# Interface edits to a minibinder against an oomycete COX assembly protein

The target, a mitochondrial COX assembly protein from Oomycota: MHTPLDRPHPDCQAEIKALLECHEENPYAKFFGACGDVKTALDWCFREEKVRIRSENFQRAKASDAYVRQKMQERRDRVAAEQKAKAEAKASEAAAAN

The starting design, a 77-residue minibinder: NPMIRLFRRMIRNIRRRIRRLRRRKRRLQRMLRAAKKDRDKIQDMIDQVEIDLILLEFELGEHEEMLQMLLIAAANN

Backbone model:
Amino acid sequence: MHTPLDRPHPDCQAEIKALLECHEENPYAKFFGACGDVKTALDWCFREEKVRIRSENFQRAKASDAYVRQKMQERRDRVAAEQKAKAEAKASEAAAAN
Amino acid sequence: NPMIRLFRRMIRNIRRRIRRLRRRKRRLQRMLRAAKKDRDKIQDMIDQVEIDLILLEFELGEHEEMLQMLLIAAANN
């Protein structure tokens, strides 16, 4: 038996357990309106979990963007240093030729 | 069997609600991709549709299991 509640919901395990226990305690009434309060609590817990996960994803993306910007700046600094060194070498050659 | 008919009707209703939510989710996702609209507000609506789908799919599984038990019992008479 596959159930959508088998997937990891780390913030909401207590609320999932409460719903499953309510269904176990009410094997027929669950089809006719029982366990609504527990379902509402789980709905709320899932909502809060999604907010937390989205916040973590944003922070991870922000950190990844900062790393990429740092590496691109390091490359630009290396290229600029190489061009400066090349120009200085060229200027030295011109001066020596005089 | 009147219980079998009842649960078949309940399952059809749940499946209709799931289809409506899936269409709503797709519409909201298209709006999010295309829009200069408030991304946070549309994302909250998508999140709630996803939560509603999880709970409805759980309910559907419970109803399908009961229907199978009723069908087996009827076949074994």
């Amino acid at each position: 038996m596959h159930t959508p509640l088998d997937r990891p919901h780390p913030d909401c395990q207590a609320e999932i357990k409460a719903l499953l226990e309510c269904h176990e305690e009410n094997p027929y009434a669950k089809f006719f309106g029982a366990c609504g309060d527990v379902k509402t609590a789980l709905d709320w817990c899932f909502r809060e979990e999604k907010v937390r996960i989205r916040s973590e994803n944003f922070q991870r993306a922000k950190a990844s963007d900062a790393y990429v910007r740092q590496k691109m700046q390091e490359r630009r600094d290396r290229v600029a240093a190489e061009q400066k060194a090349k120009a200085e070498a060229k200027a030295s050659e011109a001066a020596a030729a005089n | 069997n009147p219980m079998i008919r009842l649960f078949r009707r309940m399952i059809r209703n749940i499946r209709r609600r799931i289809r409506r939510l899936r269409r709503r989710k797709r519409r909201l996702q298209r709006m999010l991709r295309a829009a200069k609209k408030d991304r946070d507000k549309i994302q909250d609506m998508i999140d709630q549709v996803e939560i509603d789908l999880i709970l409805l799919e759980f309910e559907l599984g419970e109803h399908e299991e009961m229907l199978q038990m009723l069908l087996i019992a009827a076949a074994n008479n």

The site was mostly helical. Target residues P4, L5, L19, L20, L42 and F46 offered nonpolar surface, as did the rings of Y28, F31 and F32. Its charged residues were mainly basic (K30, K39, R47, K50 and R54), with the acidic D43 among them. The binder met this surface chiefly through its second helix, where every edit fell.

All structures and outcomes here were computed, and none came from an experiment. Each round was built on and compared with the template, meaning the best design up to that point.

## Round 1: D to E at position 47, I to Q at position 51

Binder D47 lay against target K50 and formed a salt bridge with R54, while binder I51 touched target D43, F46, R47 and K50. The variant was inferior by the score, and the starting design stayed the template. It could not be placed reliably on the target. A polar amide may have suited the surface around F46 poorly, though the longer acid could also have contributed.

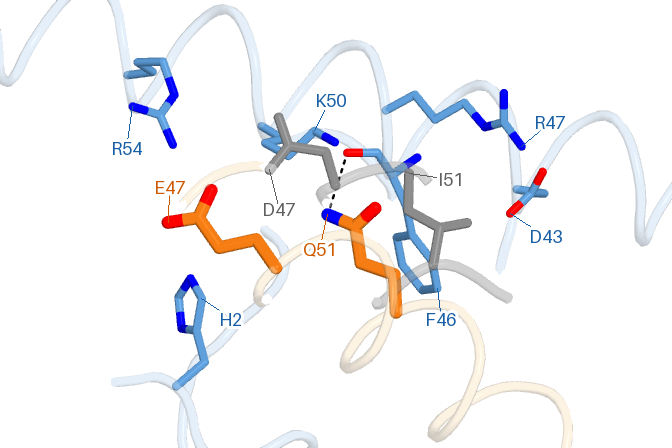
I to Q at position 51 and D to E at position 47, with old side chains gray, new ones orange, and target residues including F46, K50 and R54 blue. Dashes in these pictures mark polar contacts in a single prediction; only those that persist from model to model count as bonds in the text.

## Round 2: I to N at position 54, L to W at position 55

Binder I54 rested on target P4 and F46, and its neighbour L55 on target K39, L42, D43 and F46. This pair proved inferior by the score and was dropped. The predicted binding mode was uncertain. Asparagine offers less nonpolar surface and tryptophan needs much more room, so either could have disturbed the fit.

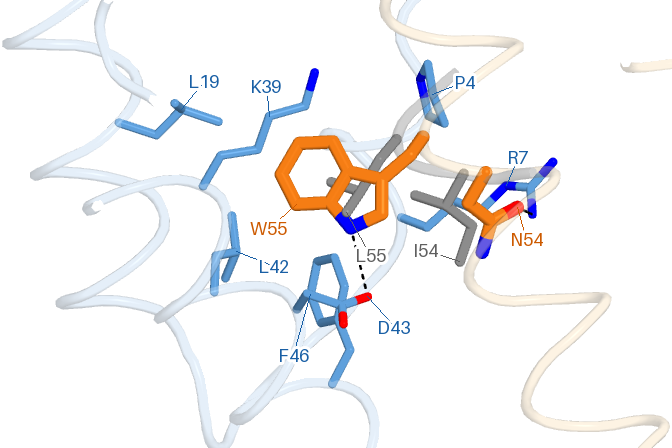
L to W at position 55 and I to N at position 54, near target P4, L42 and F46.

## Round 3: L to F at position 55

Binder L55, in contact with target K39, L42, D43 and F46, was replaced alone. The result was superior by the score and became the template. F55 touched the same residues, so its larger, flat ring probably filled that space more completely. Elsewhere, binder E62 gained packing against target K30, and binder L6 lost contact with target F32.

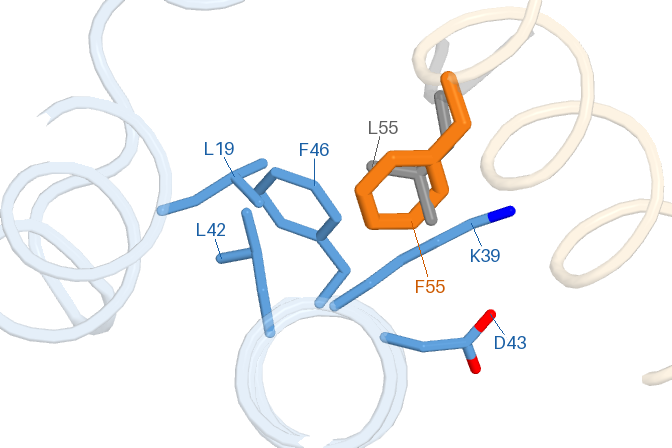
L to F at position 55, among target K39, L42, D43 and F46.

## Round 4: Q to Y at position 43, F to Q at position 55

Binder Q43 leaned on target R54, and binder F55 covered target K39, L42, D43 and F46. By the score the variant was far inferior, and the template stood. No dependable arrangement of the complex emerged. Putting an amide in place of a well-packed ring was a likely cost, although the tyrosine was never tested separately.

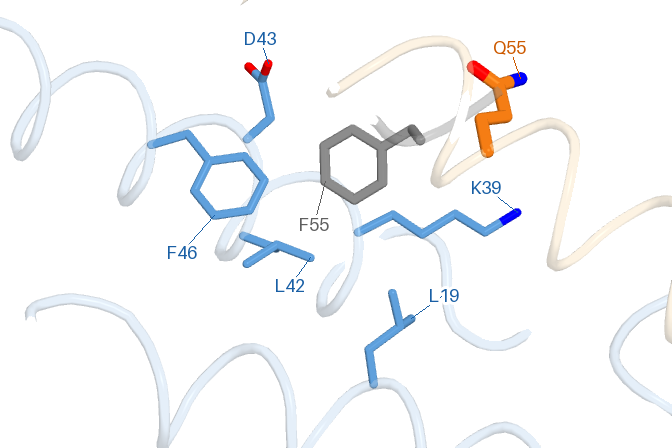
F to Q at position 55, beside target K39, L42 and F46.

## Round 5: H to K at position 63

Binder H63 sat against the ring of target F31. Lysine there was far inferior by the score and was not kept. The prediction left the binder's placement in doubt. A flexible, charged chain probably made a poor substitute for ring-to-ring contact, and it may also have been repelled by target K30.

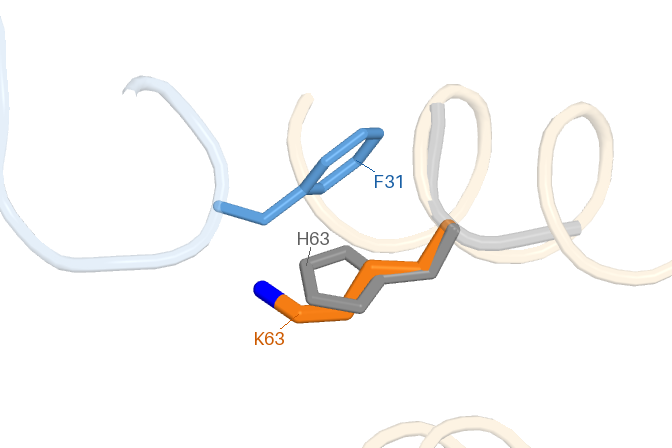
H to K at position 63, with target F31.

## Round 6: I to H at position 51, F to L at position 55

Binder I51 and F55 shared target D43 and F46, with the former also reaching R47 and K50 and the latter K39 and L42. The double edit came out far inferior by the score and was discarded. Its contacts could not be read with confidence. Leucine undid the gain of round 3, and the size of the drop suggested that the more polar histidine added a cost of its own.

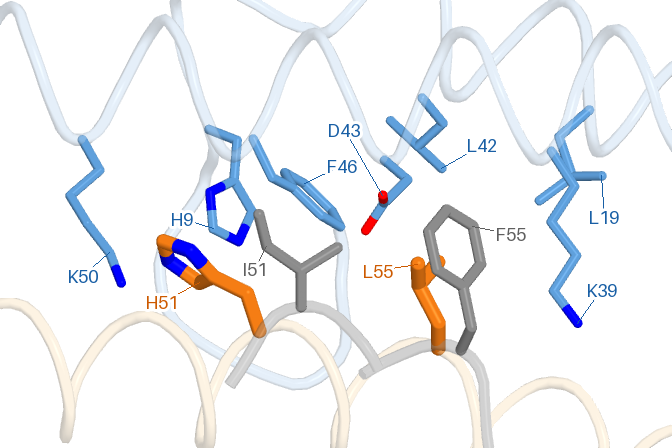
F to L at position 55 and I to H at position 51, near target L42, D43, F46 and K50.

## Round 7: Q to D at position 48

In the template, binder Q48 formed hydrogen bonds with target D43 and R47. Aspartate was inferior by the score, so glutamine stayed. D48 made a salt bridge with target R47, and binder D44 gained one with target R54. However, binder Q43, I51 and E65 lost their respective contacts with target R54, D43 and M1. The new charge pairs apparently did not repay the loss of an amide that could donate a hydrogen bond to the target's acid.

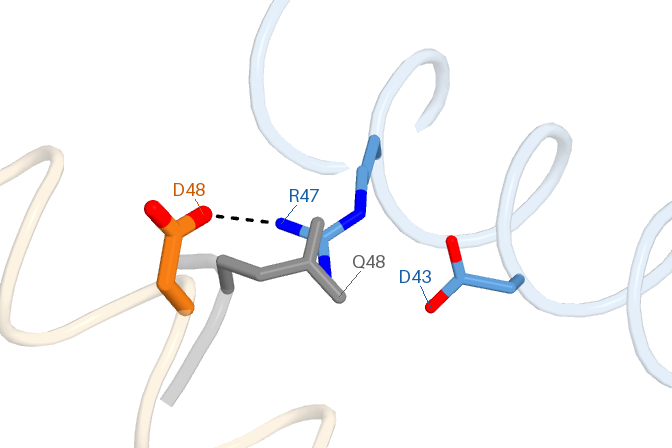
Q to D at position 48, with target D43 and R47.

## Round 8: D to W at position 44, H to F at position 63

Binder D44 only grazed target R47, while binder H63 lay on target F31. Together the edits were superior by the score, and both entered the template. F63 kept the contact with target F31, whereas W44 found no consistent partner. Binder Q48 and I51 lost their contacts with target D43, as did binder E65 with target M1. These contacts did not explain the gain, and neither edit could be credited alone.

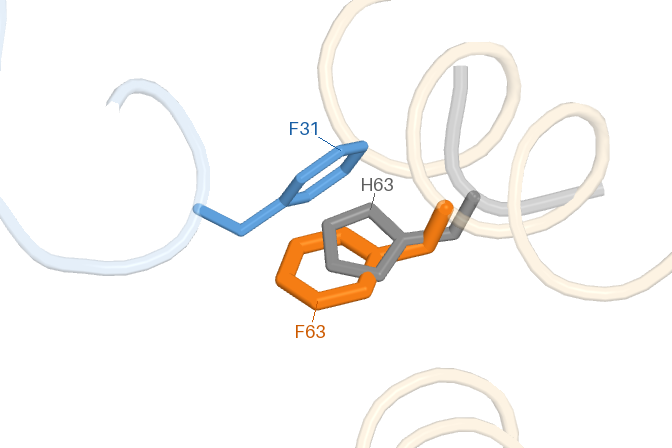
H to F at position 63, with target F31.

## Round 9: W to L at position 44, F to H at position 63

Binder W44 had no lasting contact with the target, and binder F63 touched target F31. Superior by the score, this variant took over as the template. L44 brushed target V51 and R54, H63 again met target F31, and binder Q48 recovered its hydrogen bond to target D43.

The design now differed from the round 3 template only by D to L at position 44, which isolated leucine as better than aspartate there. A modest nonpolar side chain may have suited the edge of the site, though such light contact was thin evidence for the reason.

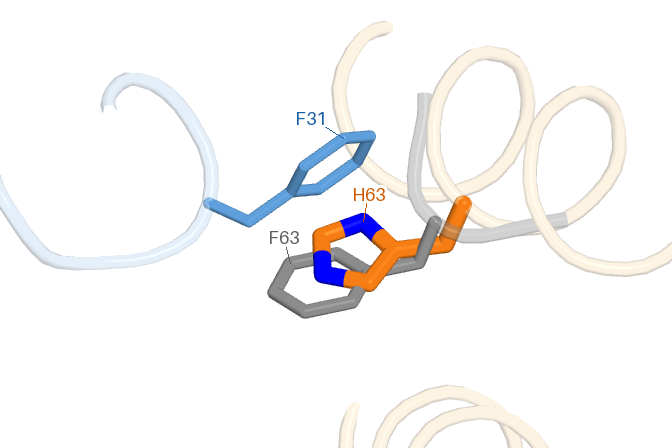
F to H at position 63, with target F31.

## Round 10: E to K at position 62

Binder E62 nestled against target H23, K30 and F31, with a hydrogen bond to H23 and a salt bridge to K30. Reversing its charge made the design far inferior by the score, and glutamate was retained. The variant had no trustworthy docked position. Lysine presumably turned attraction to target K30 into repulsion, and its side chain could not accept a hydrogen bond.

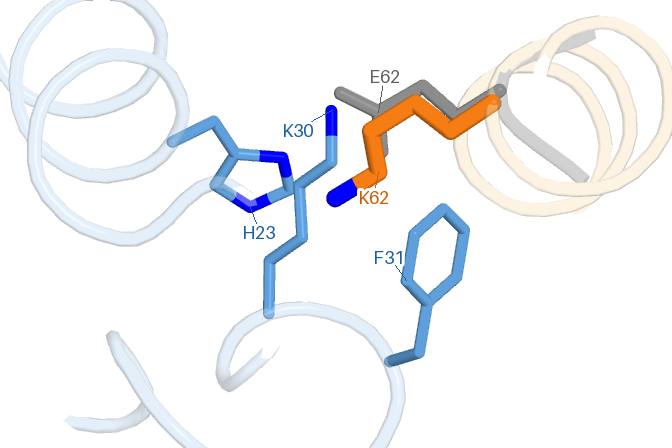
E to K at position 62, with the variant laid onto the template's pose near target H23, K30 and F31.

## Round 11: E to Q at position 50, I to N at position 51

Binder E50 formed a salt bridge with target K50, and binder I51 touched target D43, F46, R47 and K50. The two amides were far inferior by the score and were rejected. Q50 still touched target K50, but without the charge pairing. N51 met target F46 and made hydrogen bonds to D43, including its backbone, while binder Q48 lost its bond to that residue. Binder D52 no longer sat close to the like charge of target D43, but the lost salt bridge and reduced packing probably outweighed that relief.

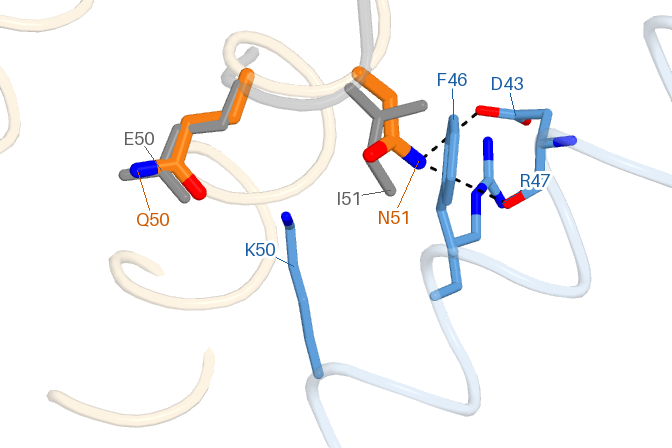
I to N at position 51 and E to Q at position 50, with target D43, F46, R47 and K50.

## Round 12: I to W at position 54, F to S at position 55

Binder I54 touched target F46, and binder F55 spanned target K39, L42, D43 and F46. The outcome was far inferior by the score, leaving the template unchanged. W54 reached target L19, L42 and F46, but S55 held no stable contact, and binder E57 lost touch with target P4. Added bulk at position 54 seemingly could not replace the ring next door.

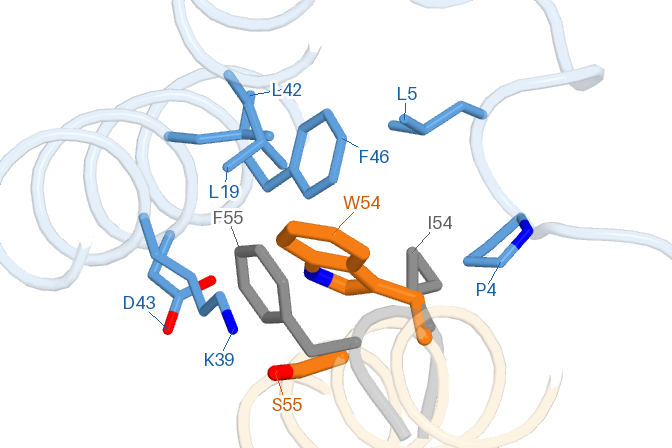
I to W at position 54 and F to S at position 55, near target L19, L42 and F46.

## Round 13: Q to D at position 48, alongside L44

Binder Q48, hydrogen bonded to target D43 and R47, received the same edit as in round 7, now on the template carrying L44. This time it was far inferior by the score, and it was again set aside. The binder adopted a different pose, in which D48 paired with target R54. Both results were consistent with a neutral amide fitting better than an acid beside target D43.

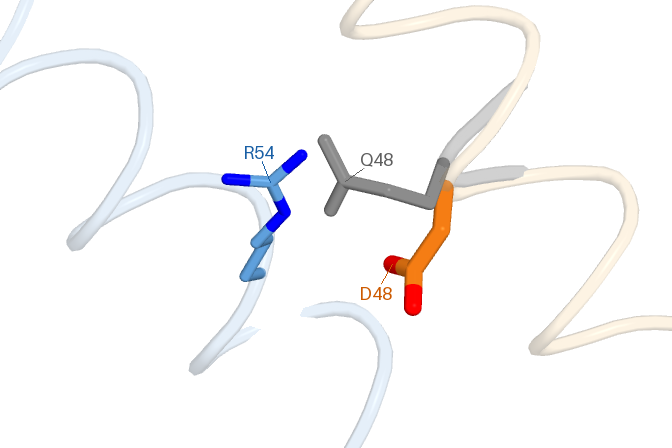
Q to D at position 48 with target R54, the earlier binder laid onto the variant's pose.

## Round 14: D to E at position 47, I to N at position 51

Binder D47 engaged target K50 and R54, one helical turn from binder I51 on target D43, F46, R47 and K50. The variant ranked far inferior by the score and went no further. E47 preserved both the packing and the salt bridge, but N51 only skimmed target D43, F46 and R47. Target D43 lost its hydrogen bond from binder Q48 and its closeness to binder D52. The contacts pointed to position 51 as the likelier cause, without isolating it.

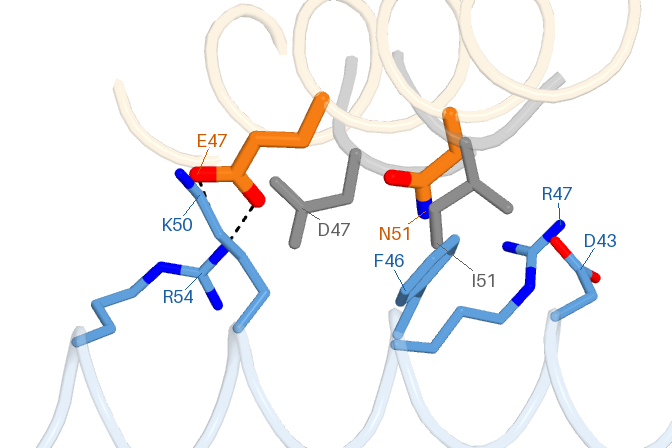
I to N at position 51 and D to E at position 47, near target D43, F46, K50 and R54.

## Round 15: D to A at position 47, I to F at position 51

Binder D47 supplied a salt bridge to target R54, and binder I51 fitted among target D43, F46, R47 and K50. These nonpolar replacements were far inferior by the score, and neither was carried forward. A47 touched target K50 but could form no salt bridge, and F51 kept only target F46. Binder L44 settled against target R54. The missing charge, a ring of the wrong shape, or both could have accounted for the drop.

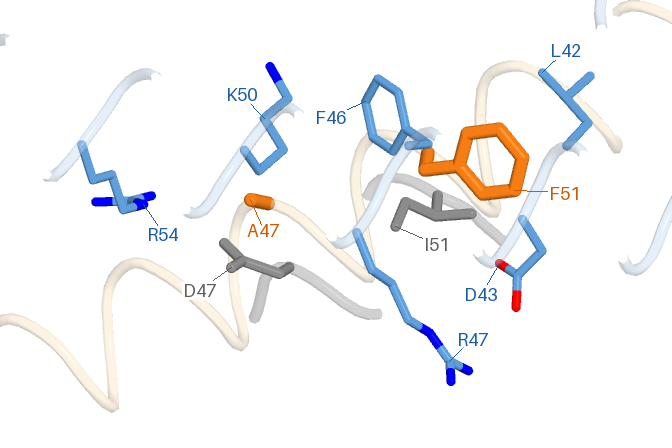
I to F at position 51 and D to A at position 47, near target F46, K50 and R54.

## Round 16: I to Y at position 51

Binder I51, lying against target D43, F46, R47 and K50, was edited on its own. Tyrosine was far inferior by the score, so isoleucine remained. Y51 touched target F46, R47 and K50 and made a hydrogen bond to the F46 backbone. Meanwhile binder L6, Q48 and I54 lost their respective contacts with target F32, D43 and F46. The larger side chain probably made room for itself at the expense of the wider interface.

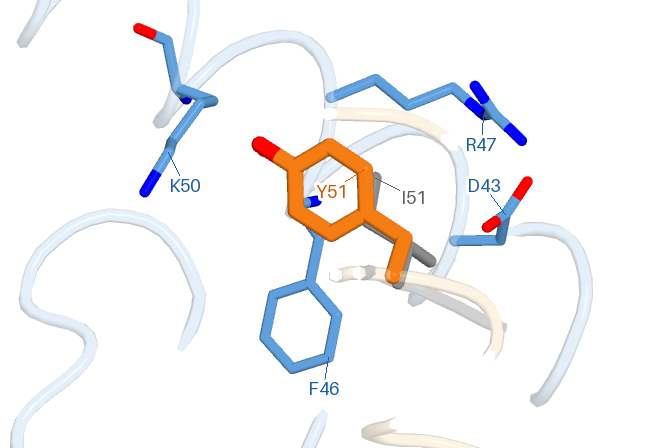
I to Y at position 51, among target D43, F46, R47 and K50.

## Round 17: F to D at position 55

The ring of binder F55 lay across target K39, L42, D43 and F46. With aspartate the design was far inferior by the score, and the template held. The prediction did not settle on a credible complex. A short acid would have left target L42 and F46 poorly covered and brought negative charge near D43, which plausibly outweighed any attraction to K39.

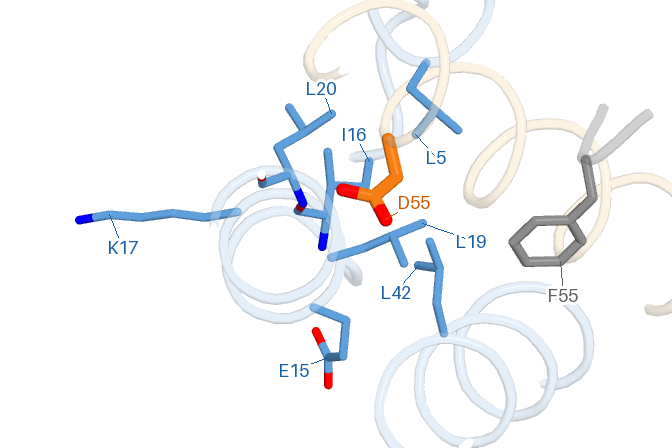
F to D at position 55, with the variant laid onto the template's pose and target L5, L19, L20 and L42 drawn.

## Round 18: L to M at position 44, E to G at position 57

Binder L44 lightly touched target V51 and R54, and binder E57 rested on target P4. By the score this pair was far inferior, and it was not adopted. The modelled placement was too uncertain to interpret. Glycine removes the side chain and tends to destabilize a helix, making it the likelier cause, but methionine could not be ruled out.

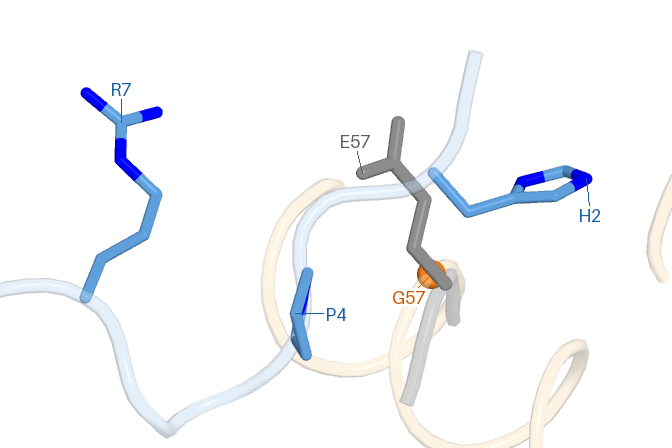
E to G at position 57, with target H2, P4 and R7.

## Round 19: F to Y at position 55, F to R at position 58

Binder F55 contacted target K39, L42, D43 and F46, while binder F58 lay among target T3, P4, L5, L20 and H23. The variant was far inferior by the score and did not replace the template. No reliable binding geometry was obtained. Arginine would have put a charge into a largely nonpolar patch, and the tyrosine hydroxyl may have lacked room or a partner; their effects were not separated.

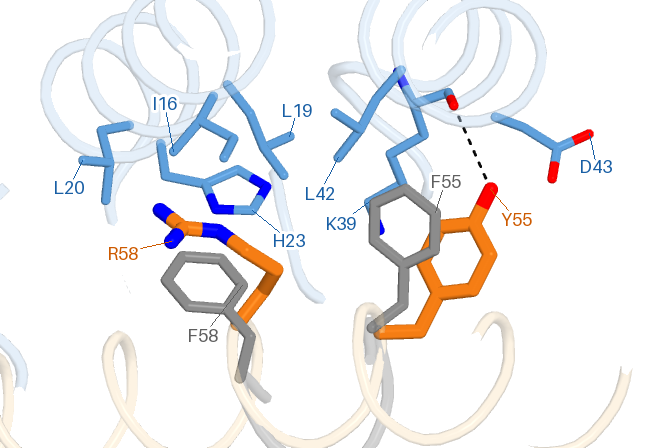
F to R at position 58 and F to Y at position 55, near target L20, H23, K39 and L42.

## The final design

The best design was the template from round 9: NPMIRLFRRMIRNIRRRIRRLRRRKRRLQRMLRAAKKDRDKIQLMIDQVEIDLIFLEFELGEHEEMLQMLLIAAANN

It carried D to L at position 44 and L to F at position 55. It was far superior to the starting design by the score, and its interface was predicted with confidence.

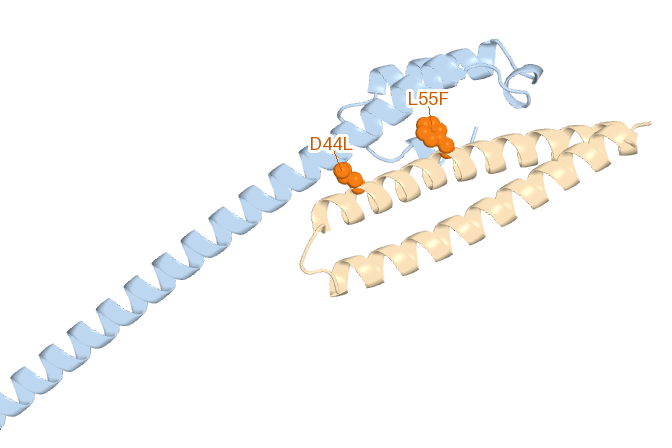
The whole final complex, with the target pale blue, the binder pale orange, and side chains that differ from the start as orange spheres.

## What the target wanted from a binder

The predictions favored a nonpolar core formed by binder I51, I54, F55 and F58, running from target F46 and L42 toward L5 and L20. Position 55 did best with phenylalanine, which outranked leucine, while every variant with a polar or charged residue there fell behind. Position 51 favored isoleucine: all variants with amides or rings ranked lower, though only tyrosine was tested alone. Support for I54 and F58 came from their contacts and from paired edits.

Around that core, the predictions favored an acid at binder position 62 facing target H23 and K30, glutamine at 48 between target D43 and R47, and a ring at 63 against target F31. Leucine was preferred to aspartate at binder position 44. The best design also kept the salt bridges from binder D47, E50 and E59 to target R54, K50 and K39, although their separate worth was not established.

The predictions argued against lysine at binder positions 62 and 63, aspartate at 48 and 55, and, less certainly, glycine at 57 and arginine at 58. Variants that gained a hydrogen bond or salt bridge while giving up core packing ranked lower, so the modelled interface was best served by keeping that packing intact.